The target was a eukaryotic trafficking protein particle complex subunit, with this sequence: MPGTFYFVIVGTKDNPIYEAEFTPQINELNEGSPMKEDQKHLSQFIIHTALDVVDELMWCYKESYLKVVDKFNEWYISAYVTANGMRFMLLHDTTNPEGIKNFFSEVHELYIKVLLNPFYEINSPITSKAFDNKVQQLRRKYLI

The starting design was a 63-residue minibinder: NDEEDEEIAEIAILLLELLKKQKKRAKRKKSGKSIKRYKEFKKFVKKFLKKNEKKIIKVLKKQ

Predicted structure:
Amino acid sequence: MPGTFYFVIVGTKDNPIYEAEFTPQINELNEGSPMKEDQKHLSQFIIHTALDVVDELMWCYKESYLKVVDKFNEWYISAYVTANGMRFMLLHDTTNPEGIKNFFSEVHELYIKVLLNPFYEINSPITSKAFDNKVQQLRRKYLI
Amino acid sequence: NDEEDEEIAEIAILLLELLKKQKKRAKRKKSGKSIKRYKEFKKFVKKFLKKNEKKIIKVLKKQ
């Protein structure tokens, strides 16, 4: 189903701060389709089911990068946690742990830059096109 | 069309599988967040199945 990546930054209220679907051409052609919306909802719930595991690991694991925390059918969920409790969640069907680690680390750096903006309120959506463009560049660089 | 109906039925099956997994996990953990996550997901799945019931039945009867 997803020959794709789906990335979410989840705030401390289980709210999505940023979402990106990383599929080649099909996403743009199918954007707004009822079938595409339903597949997106499935991906969102797969990630949210994995949050129970991430929340448990956050208390006993020292590293930000939690690696693969959950699996559903052929899909893996990898996670990365920031000091302020943001959970970076990636749904993927590939085995590329070094690429995923690098992707999370560099997205974390971008997120820190968002926090340095004094007008940004924590847990608010990140709607910046510049942020989205940079995340897409990182996806193309690391999530092959 | 038939391709869309088959995709909807496939998604419905996957949502039910995931709901079963989350129910089991919520029952084991018994945390407020885990229970809330399960209840919200269950509500969505019920709505999805009700909305698409005829399409799902149509696809499953052909199999």
């Amino acid at each position: 189903m997803p020959g794709t990546f789906y990335f979410v930054i989840v705030g401390t209220k289980d709210n999505p701060i940023y979402e990106a679907e990383f599929t080649p051409q099909i996403n743009e052609l199918n954007e707004g389709s009822p079938m595409k919306e339903d597949q997106k909802h499935l991906s969102q719930f797969i990630i949210h089911t994995a949050l129970d595991v991430v929340d448990e690991l956050m208390w006993c694991y020292k590293e930000s990068y939690l690696k693969v925390v959950d699996k559903f059918n052929e899909w893996y969920i990898s996670a990365y946690v920031t000091a302020n409790g943001m959970r970076f969640m990636l749904l993927h069907d590939t085995t590329n742990p070094e690429g995923i680690k690098n992707f999370f680390s560099e997205v974390h750096e971008l997120y820190i830059k968002v926090l340095l903006n004094p007008f940004y309120e924590i847990n608010s959506p990140i709607t910046s096109k510049a942020f989205d463009n940079k995340v897409q560049q990182l996806r193309r660089k690391y999530l092959i | 069309n038939d391709e869309e109906d088959e995709e909807i039925a496939e998604i419905a099956i996957l949502l039910l599988e995931l709901l079963k997994k989350q129910k089991k996990r919520a029952k084991r953990k018994k945390s407020g967040k885990s229970i809330k996550r399960y209840k919200e997901f269950k509500k969505f799945v019920k709505k999805f199945l009700k909305k698409n019931e005829k399409k799902i039945i149509k696809v499953l009867k052909k199999q």

The binder's two helices lay across a largely helical site. At its center were the target's Leu42, Phe45, Ile46, Phe72 and Trp75, a nonpolar patch bordered by Thr49. Acidic target residues, including Asp14, Asp52, Asp55, Glu56 and Asp70, lay toward one end, and Met35 and Asp38 toward the other. All structures and binding effects described here were predicted by a model, and experiments might show otherwise.

## Round 1: K29F

Lys29, in the binder's first helix, lay against the target's Asp52 and Glu56, with a hydrogen bond to the backbone of the former and a salt bridge to the latter. Replacing it with phenylalanine was computed to be favorable, and the variant became the best design so far. Phe29 gave up the polar bonds but still rested on both residues, suggesting that covering this surface mattered more than pairing with its charge.

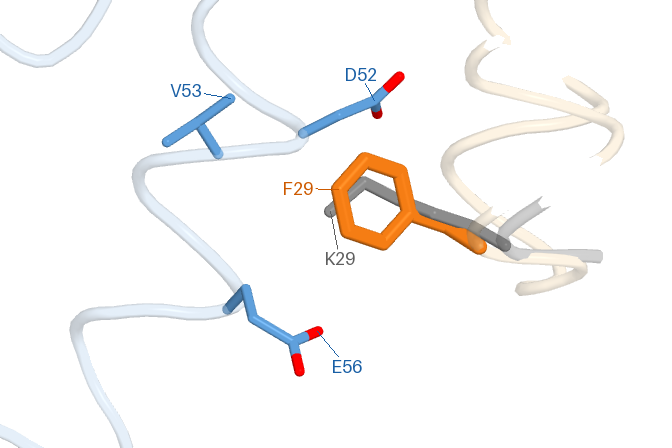
K29F beside the target's Asp52, Val53 and Glu56, with the old side chain gray, the new one orange and target residues blue. The close-ups each come from a single predicted structure, whose polar contacts are dashed; the text counts only contacts that most of the models share.

## Round 2: R25Y

The binder's Arg25 touched the target's Thr49, hydrogen-bonded to its backbone and formed a salt bridge with Asp70. Tyrosine here was computed to be unfavorable and was not kept. Its ring reached the target's Thr49, Asp52, Val53 and Asp70, and it hydrogen-bonded to Asp70. Elsewhere, the binder's Lys33 gained a salt bridge to the target's Asp14, but binder residues Leu15 and Phe44 lost contact with the target's Leu42 and His41, respectively. The ring may have fitted at the expense of packing farther away.

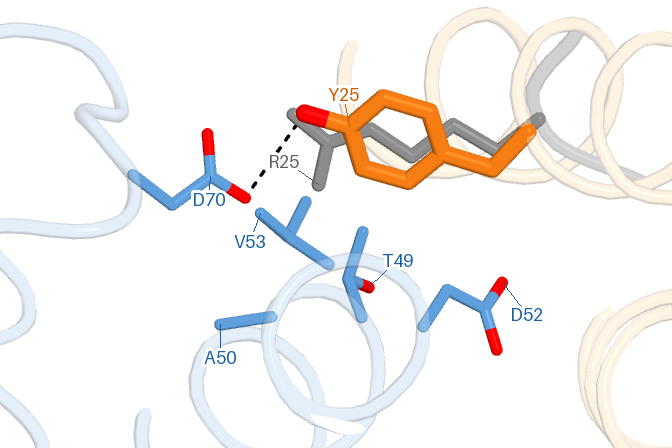
R25Y with the target's Thr49, Asp52, Val53 and Asp70.

## Round 3: R37H

Arg37, in the binder's second helix, formed salt bridges with the target's Asp14, Asp52 and Asp55, touched Leu51 and lay near the like-charged Arg87. The change to histidine was computed to be strongly unfavorable, and arginine stayed. The model could no longer place the binder reliably. Histidine, shorter and mostly uncharged, probably could not engage the acidic cluster.

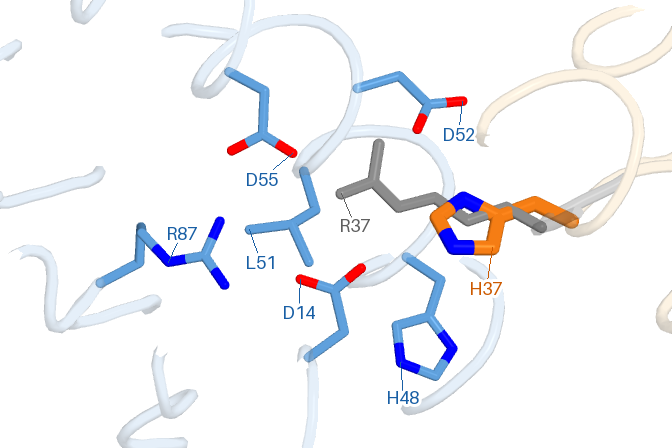
R37H among the target's Asp14, Leu51, Asp52, Asp55 and Arg87.

## Round 4: L14M, L18Q and F44V

The binder's Leu14 touched the target's Leu42, Phe72 and Trp75; its Leu18 touched Phe45, Ile46, Thr49 and Phe72; and its Phe44 touched His41 and Phe45. Together, the replacements were computed to be highly unfavorable and were discarded. No dependable binding arrangement emerged. A polar glutamine in the nonpolar center was a plausible cause, but the other changes could also have contributed.

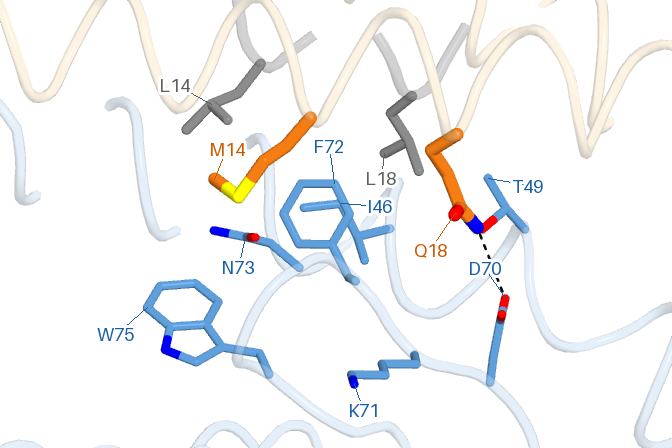
L18Q and L14M near the target's Ile46, Thr49, Phe72 and Trp75.

## Round 5: R25V

Valine was next tried in place of the binder's Arg25, which linked the target's Thr49 and Asp70. The effect was computed to be strongly unfavorable, so the design was left as it stood. The binder's position became uncertain. Unlike arginine or tyrosine, valine probably lacked the reach for Asp70, and its side chain could offer no hydrogen bond.

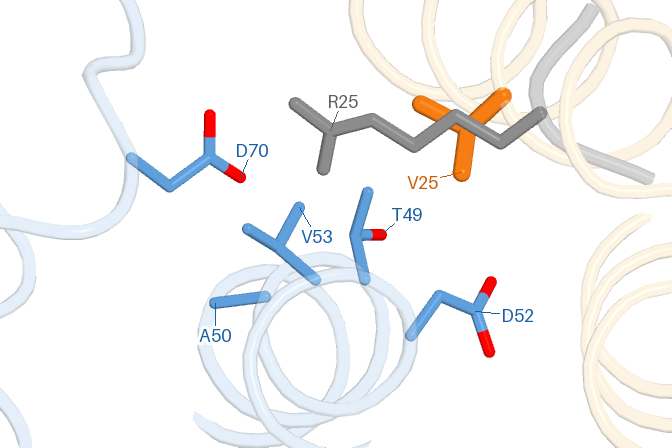
R25V with the target's Thr49, Asp52, Val53 and Asp70.

## Round 6: Q22S, K24R and R25Y

At this stage the binder's Gln22 rested on the target's Thr49, Lys24 had no lasting partner on the target, and Arg25 still joined Thr49 to Asp70. This combination was computed to be favorable, and all three replacements were carried forward.

Ser22 only grazed the target's Thr49, and Arg24 stayed clear of the interface. Tyr25 made the same contacts as in round 2, now without the losses elsewhere. One or both companion replacements therefore changed the result; perhaps the smaller serine left the ring room to settle.

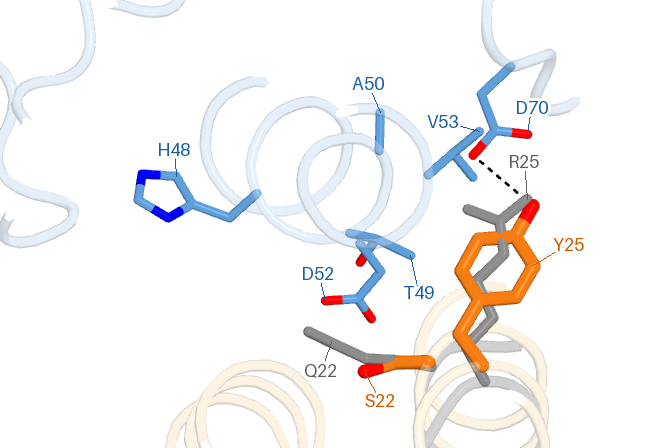
R25Y and Q22S near the target's Thr49, Asp52, Val53 and Asp70.

## Round 7: E40D

Glu40, in the binder's second helix, made no persistent contact with the target. Shortening it to aspartate was computed to be strongly unfavorable, and the change was dropped. Asp40 also had no target partner, but the binder's Ile11, Leu15 and Leu18 lost their respective contacts with the target's Asp38, Leu42 and Thr49, while its Lys51 gained a salt bridge to Asp38. The binder may have shifted, though nothing at position 40 explained why.

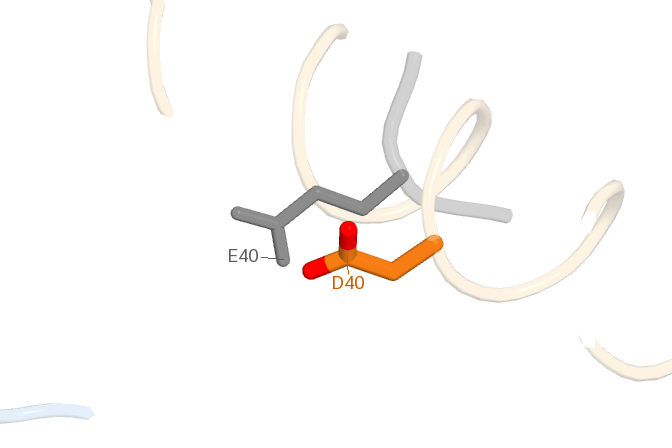
E40D, with no target residue close enough to be drawn.

## Round 8: E17Q

The binder's Glu17 lay against the target's Phe72. Glutamine, similar in size but uncharged, was computed to be very unfavorable and was not adopted. The predicted complex became unreliable, which the Phe72 contact did not explain. The negative charge may have helped stabilize the binder's own lysine-rich helices.

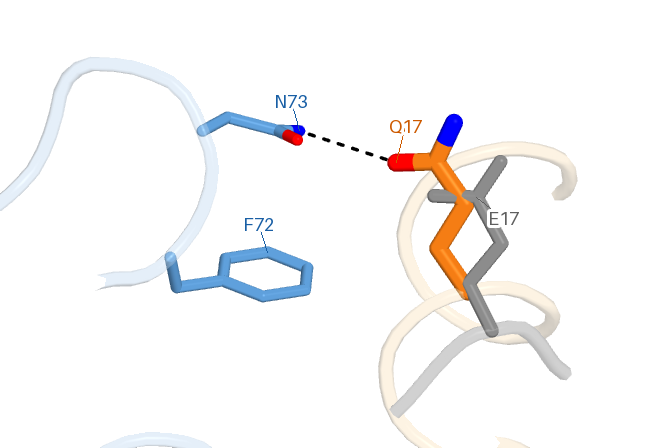
E17Q beside the target's Phe72 and Asn73.

## Round 9: F41L

Phe41, in the binder's second helix, rested on the target's Phe45. Leucine in its place was computed to be favorable and entered the best design so far. Leu41 kept that contact. Meanwhile, the binder's Leu14 gained contact with the target's Asn73, and its Lys21 lost contact with Thr49. A somewhat smaller nonpolar side chain may have let the helices seat more comfortably.

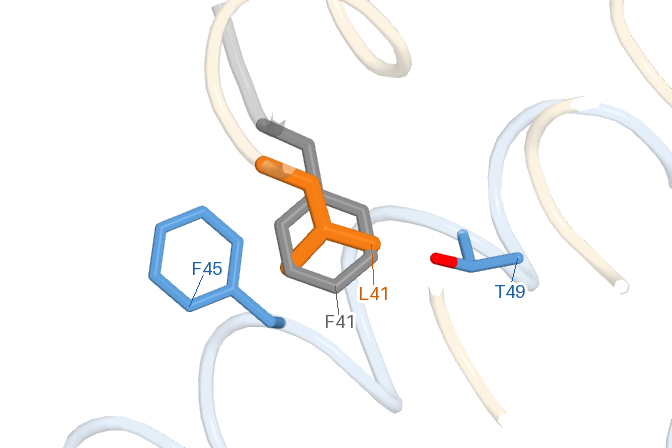
F41L near the target's Phe45 and Thr49.

## Round 10: E40D

Aspartate was tried again at binder position 40, where glutamate now just brushed the target's Phe45. This time it was computed to be about neutral, and Glu40 was retained. Asp40 made the same marginal contact. The contrast with round 7 suggested that the effect depended on the neighbor at position 41, the only other sequence difference.

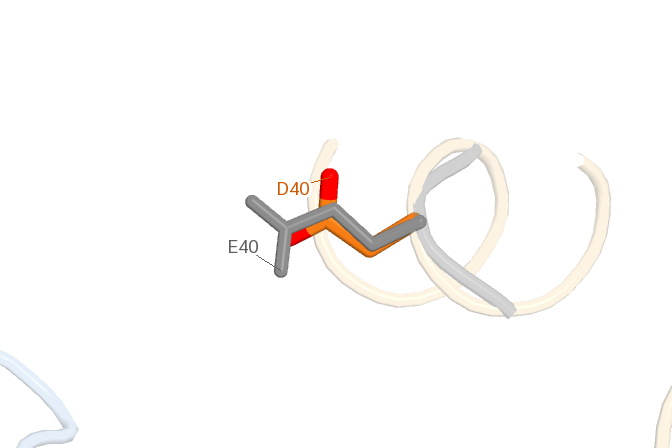
E40D, shown without target residues because none lay near enough.

## Round 11: K51R

Lys51, in the binder's second helix, had no regular contact with the target. Arginine was computed to make little difference and was not carried forward. It found no steady partner either, as might be expected of an exchange between positive side chains outside the interface.

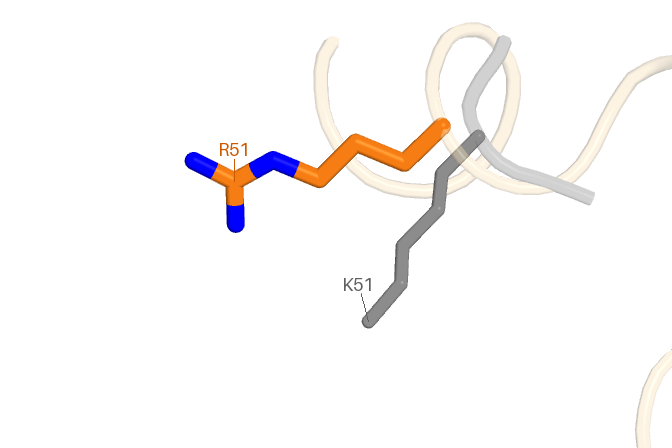
K51R, with no target residue within drawing range.

## Round 12: E7A, I11L and K51R

The binder's Glu7 touched the target's Met35, Ile11 touched Asp38, and Lys51 remained unpaired with the target. The set was computed to be strongly unfavorable and was rejected. Ala7 still met Met35, Leu11 reached both Asp38 and Leu42, and Arg51 formed a salt bridge with Asp38, although the binder's Leu14 lost the target's Asn73. These contacts did not account for so large a decline. Since K51R alone had been neutral, the cause probably involved E7A, I11L or the combination.

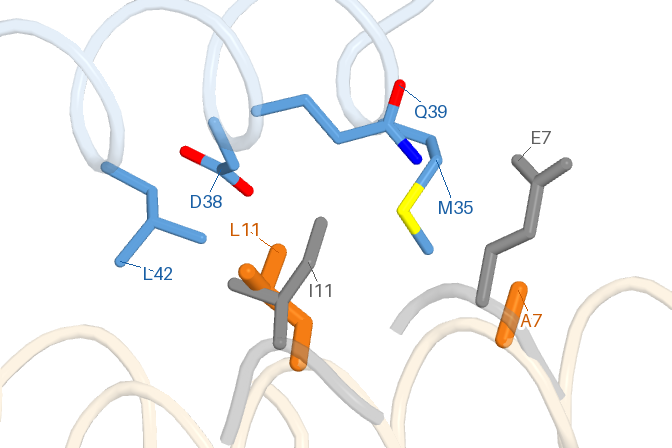
I11L and E7A near the target's Met35, Asp38, Gln39 and Leu42.

## Round 13: E4V, F44I and F48Y

The binder's Glu4 contacted the target's Met35, Phe44 contacted His41 and Phe45, and Phe48 contacted Asp38. These replacements were computed to be unfavorable as a group, and none was kept.

Val4 retained Met35 and Tyr48 added a hydrogen bond to Asp38, but Ile44 no longer reached His41. The binder's Leu15 gained the target's Phe45, while its Leu14 lost Asn73 and its Lys33 lost a hydrogen bond to the Thr12 backbone. The scattered losses may have outweighed the gains, with no single replacement clearly responsible.

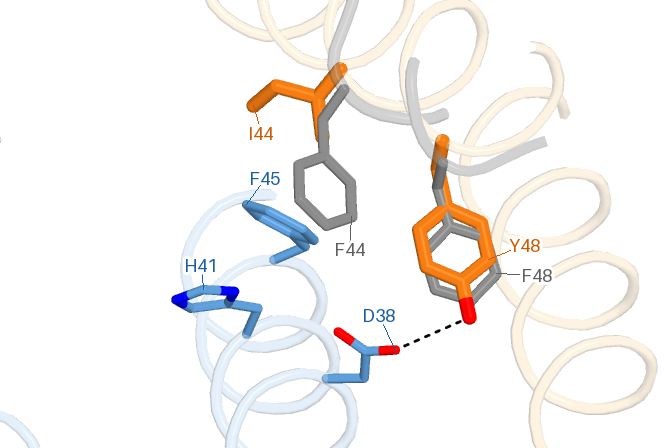
F44I and F48Y with the target's Asp38, His41 and Phe45.

## Round 14: L14I, L18V and F29D

The binder's Leu14 sat against the target's Leu42, Phe72, Asn73 and Trp75; its Leu18 against Phe45, Ile46, Thr49 and Phe72; and its Phe29 against Asp52 and Glu56. Changing all three was computed to be highly unfavorable, and the variant was set aside. It had no trustworthy placement on the target. Beta-branched residues might have fitted the center poorly, and aspartate might have been repelled by the acidic surface, but these effects could not be separated.

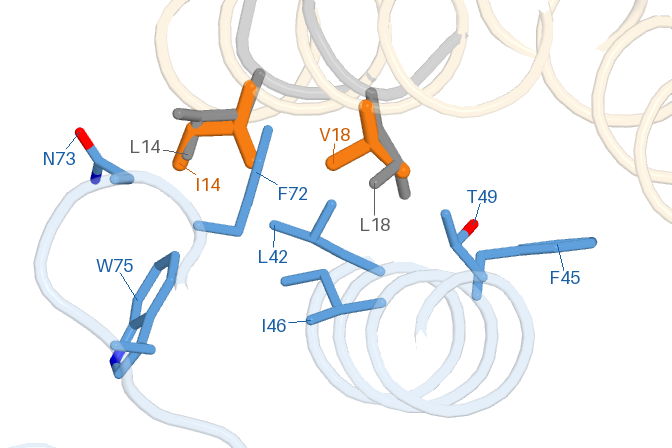
L18V and L14I laid onto the earlier design's pose, near the target's Leu42, Phe45, Ile46, Phe72 and Trp75.

## Round 15: E4I, E17R and L18Y

The binder's Glu4 touched the target's Met35, Glu17 touched Phe72, and Leu18 occupied the nonpolar center. The joint effect was computed to be strongly unfavorable, so all three original residues stayed. The model did not settle on a convincing complex. Charge reversal at position 17, crowding at 18 and loss of the glutamate at 4 were all possible causes.

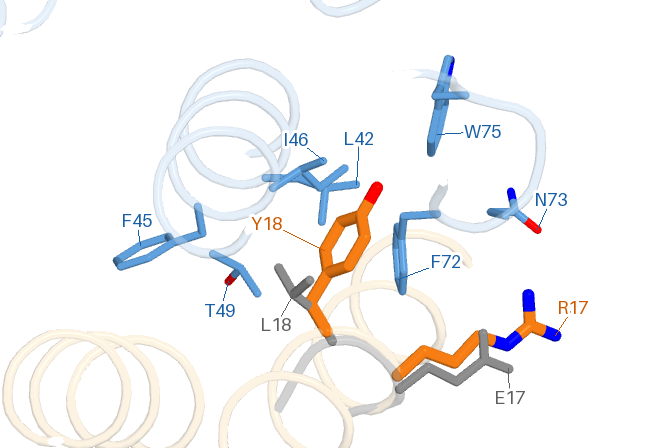
L18Y and E17R superimposed on the earlier design's pose, with the target's Phe45, Ile46, Phe72 and Asn73.

## Round 16: I8F, L18F and F29W

The binder's Ile8 lay on the target's Met35, Leu18 among Phe45, Ile46, Thr49 and Phe72, and Phe29 on Asp52 and Glu56. Enlarging all three was computed to be very unfavorable, and none of the changes survived. The binding arrangement was left in doubt. The larger rings may have crowded the interface, though which mattered most was unknown.

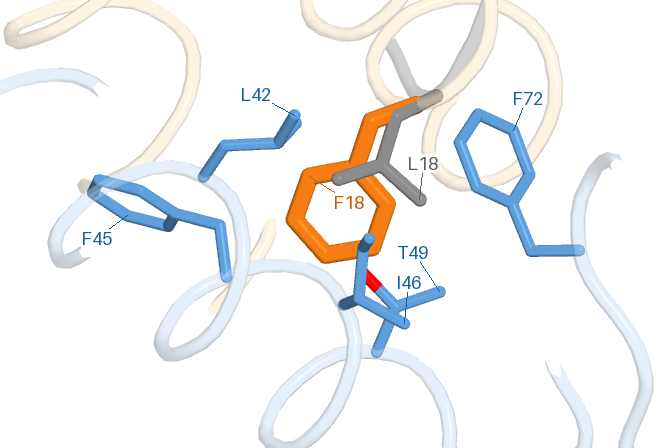
L18F laid onto the earlier design's pose, among the target's Leu42, Phe45, Ile46, Thr49 and Phe72.

## Round 17: K62R

Lys62, near the binder's C terminus, did not engage the target. Arginine was computed to be essentially neutral, and lysine remained. Arg62 made no lasting contact either. The binder's Glu4 and Glu7 left the target's Met35, and Glu7 paired with the target's Lys36, suggesting some looseness at that end of the interface.

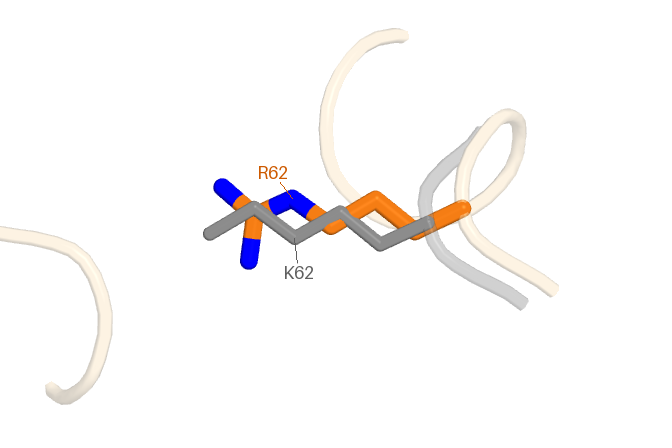
K62R, with no target residue near enough to appear.

## Round 18: E4L

Glu4, near the binder's N terminus, touched the target's Met35. Leucine alone at this position was computed to be strongly unfavorable and was not retained. No reliable docking was obtained, a result the Met35 contact did not explain. Acidic residues often stabilize the beginning of a helix, and that might have been the role of Glu4.

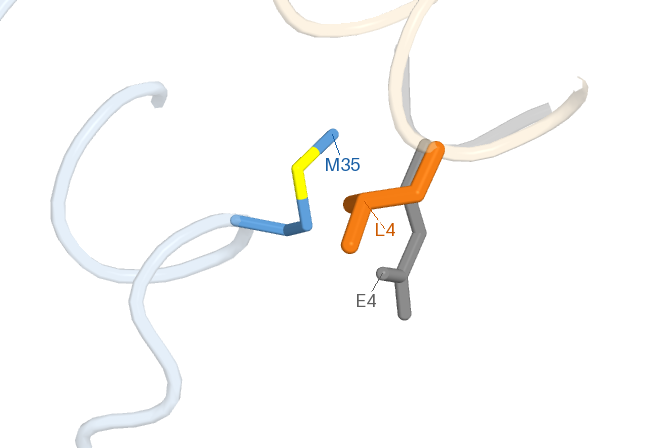
E4L overlaid on the earlier design's pose, beside the target's Met35.

## Round 19: L41V

The binder's Leu41 rested on the target's Phe45. Shortening it to valine was computed to be highly unfavorable, and leucine was kept. Val41 still touched Phe45, while the binder's Phe29 and Lys33 gained packing against the target's Val53 and Asp14, respectively. The contacts thus offered no clear explanation. Valine may have filled the space less well or supported the helix poorly.

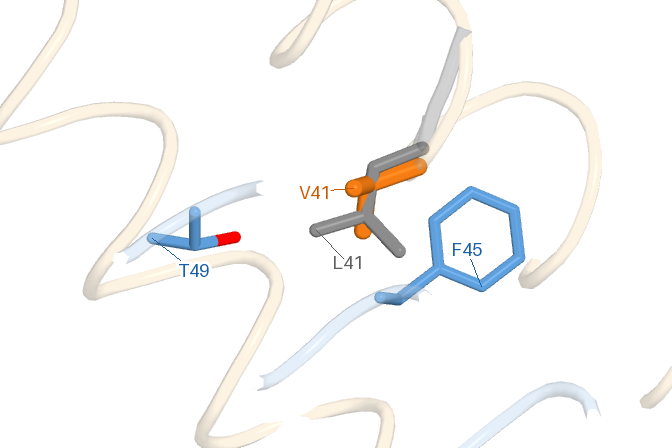
L41V near the target's Phe45 and Thr49.

## The final design

The best design overall came from round 9 and carried Q22S, K24R, R25Y, K29F and F41L. It was computed to be far more favorable than the start, with a confidently predicted interface.

Its sequence was: NDEEDEEIAEIAILLLELLKKSKRYAKRFKSGKSIKRYKELKKFVKKFLKKNEKKIIKVLKKQ

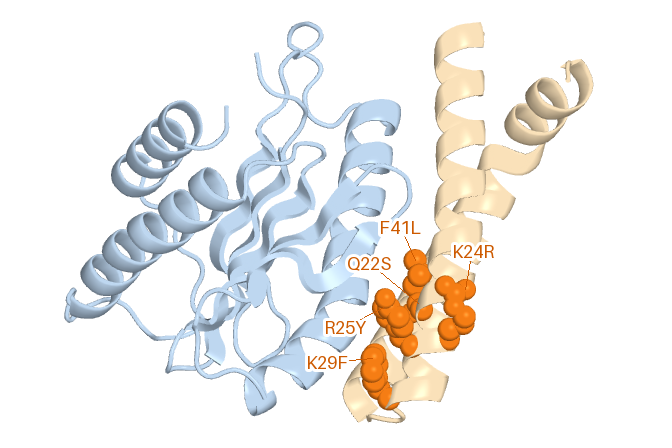
The final complex, with the target pale blue, the binder pale orange and side chains that differ from the start shown as orange spheres.

## What the target wanted from a binder

At the target's nonpolar center, the predictions favored leucines at binder positions 14 and 18. Every variant that altered Leu18 fared much worse, although each also carried other replacements. Against the target's Phe45, leucine at binder position 41 outperformed both phenylalanine and valine, while the binder's Phe44 and Phe48 extended the packing to the target's His41 and Asp38.

At the acidic end, the predictions favored a mixture of positive charges and rings. The binder's Arg37 engaged the target's Asp14, Asp52 and Asp55, with binder residues Lys33 and Lys21 pairing with Asp14 and Asp70, respectively. Phenylalanine was preferred to lysine at binder position 29. Position 25 suited a long side chain able to bond with the target's Asp70, but tyrosine was favored only in the company of Ser22 and Arg24.

The predictions argued against histidine at binder position 37, valine at 25 or 41, and removing the glutamates at 4 and 17, despite their modest contacts. Swapping lysine for arginine at 51 or 62 offered no predicted gain, and added contacts alone were a poor guide to which design the model would prefer.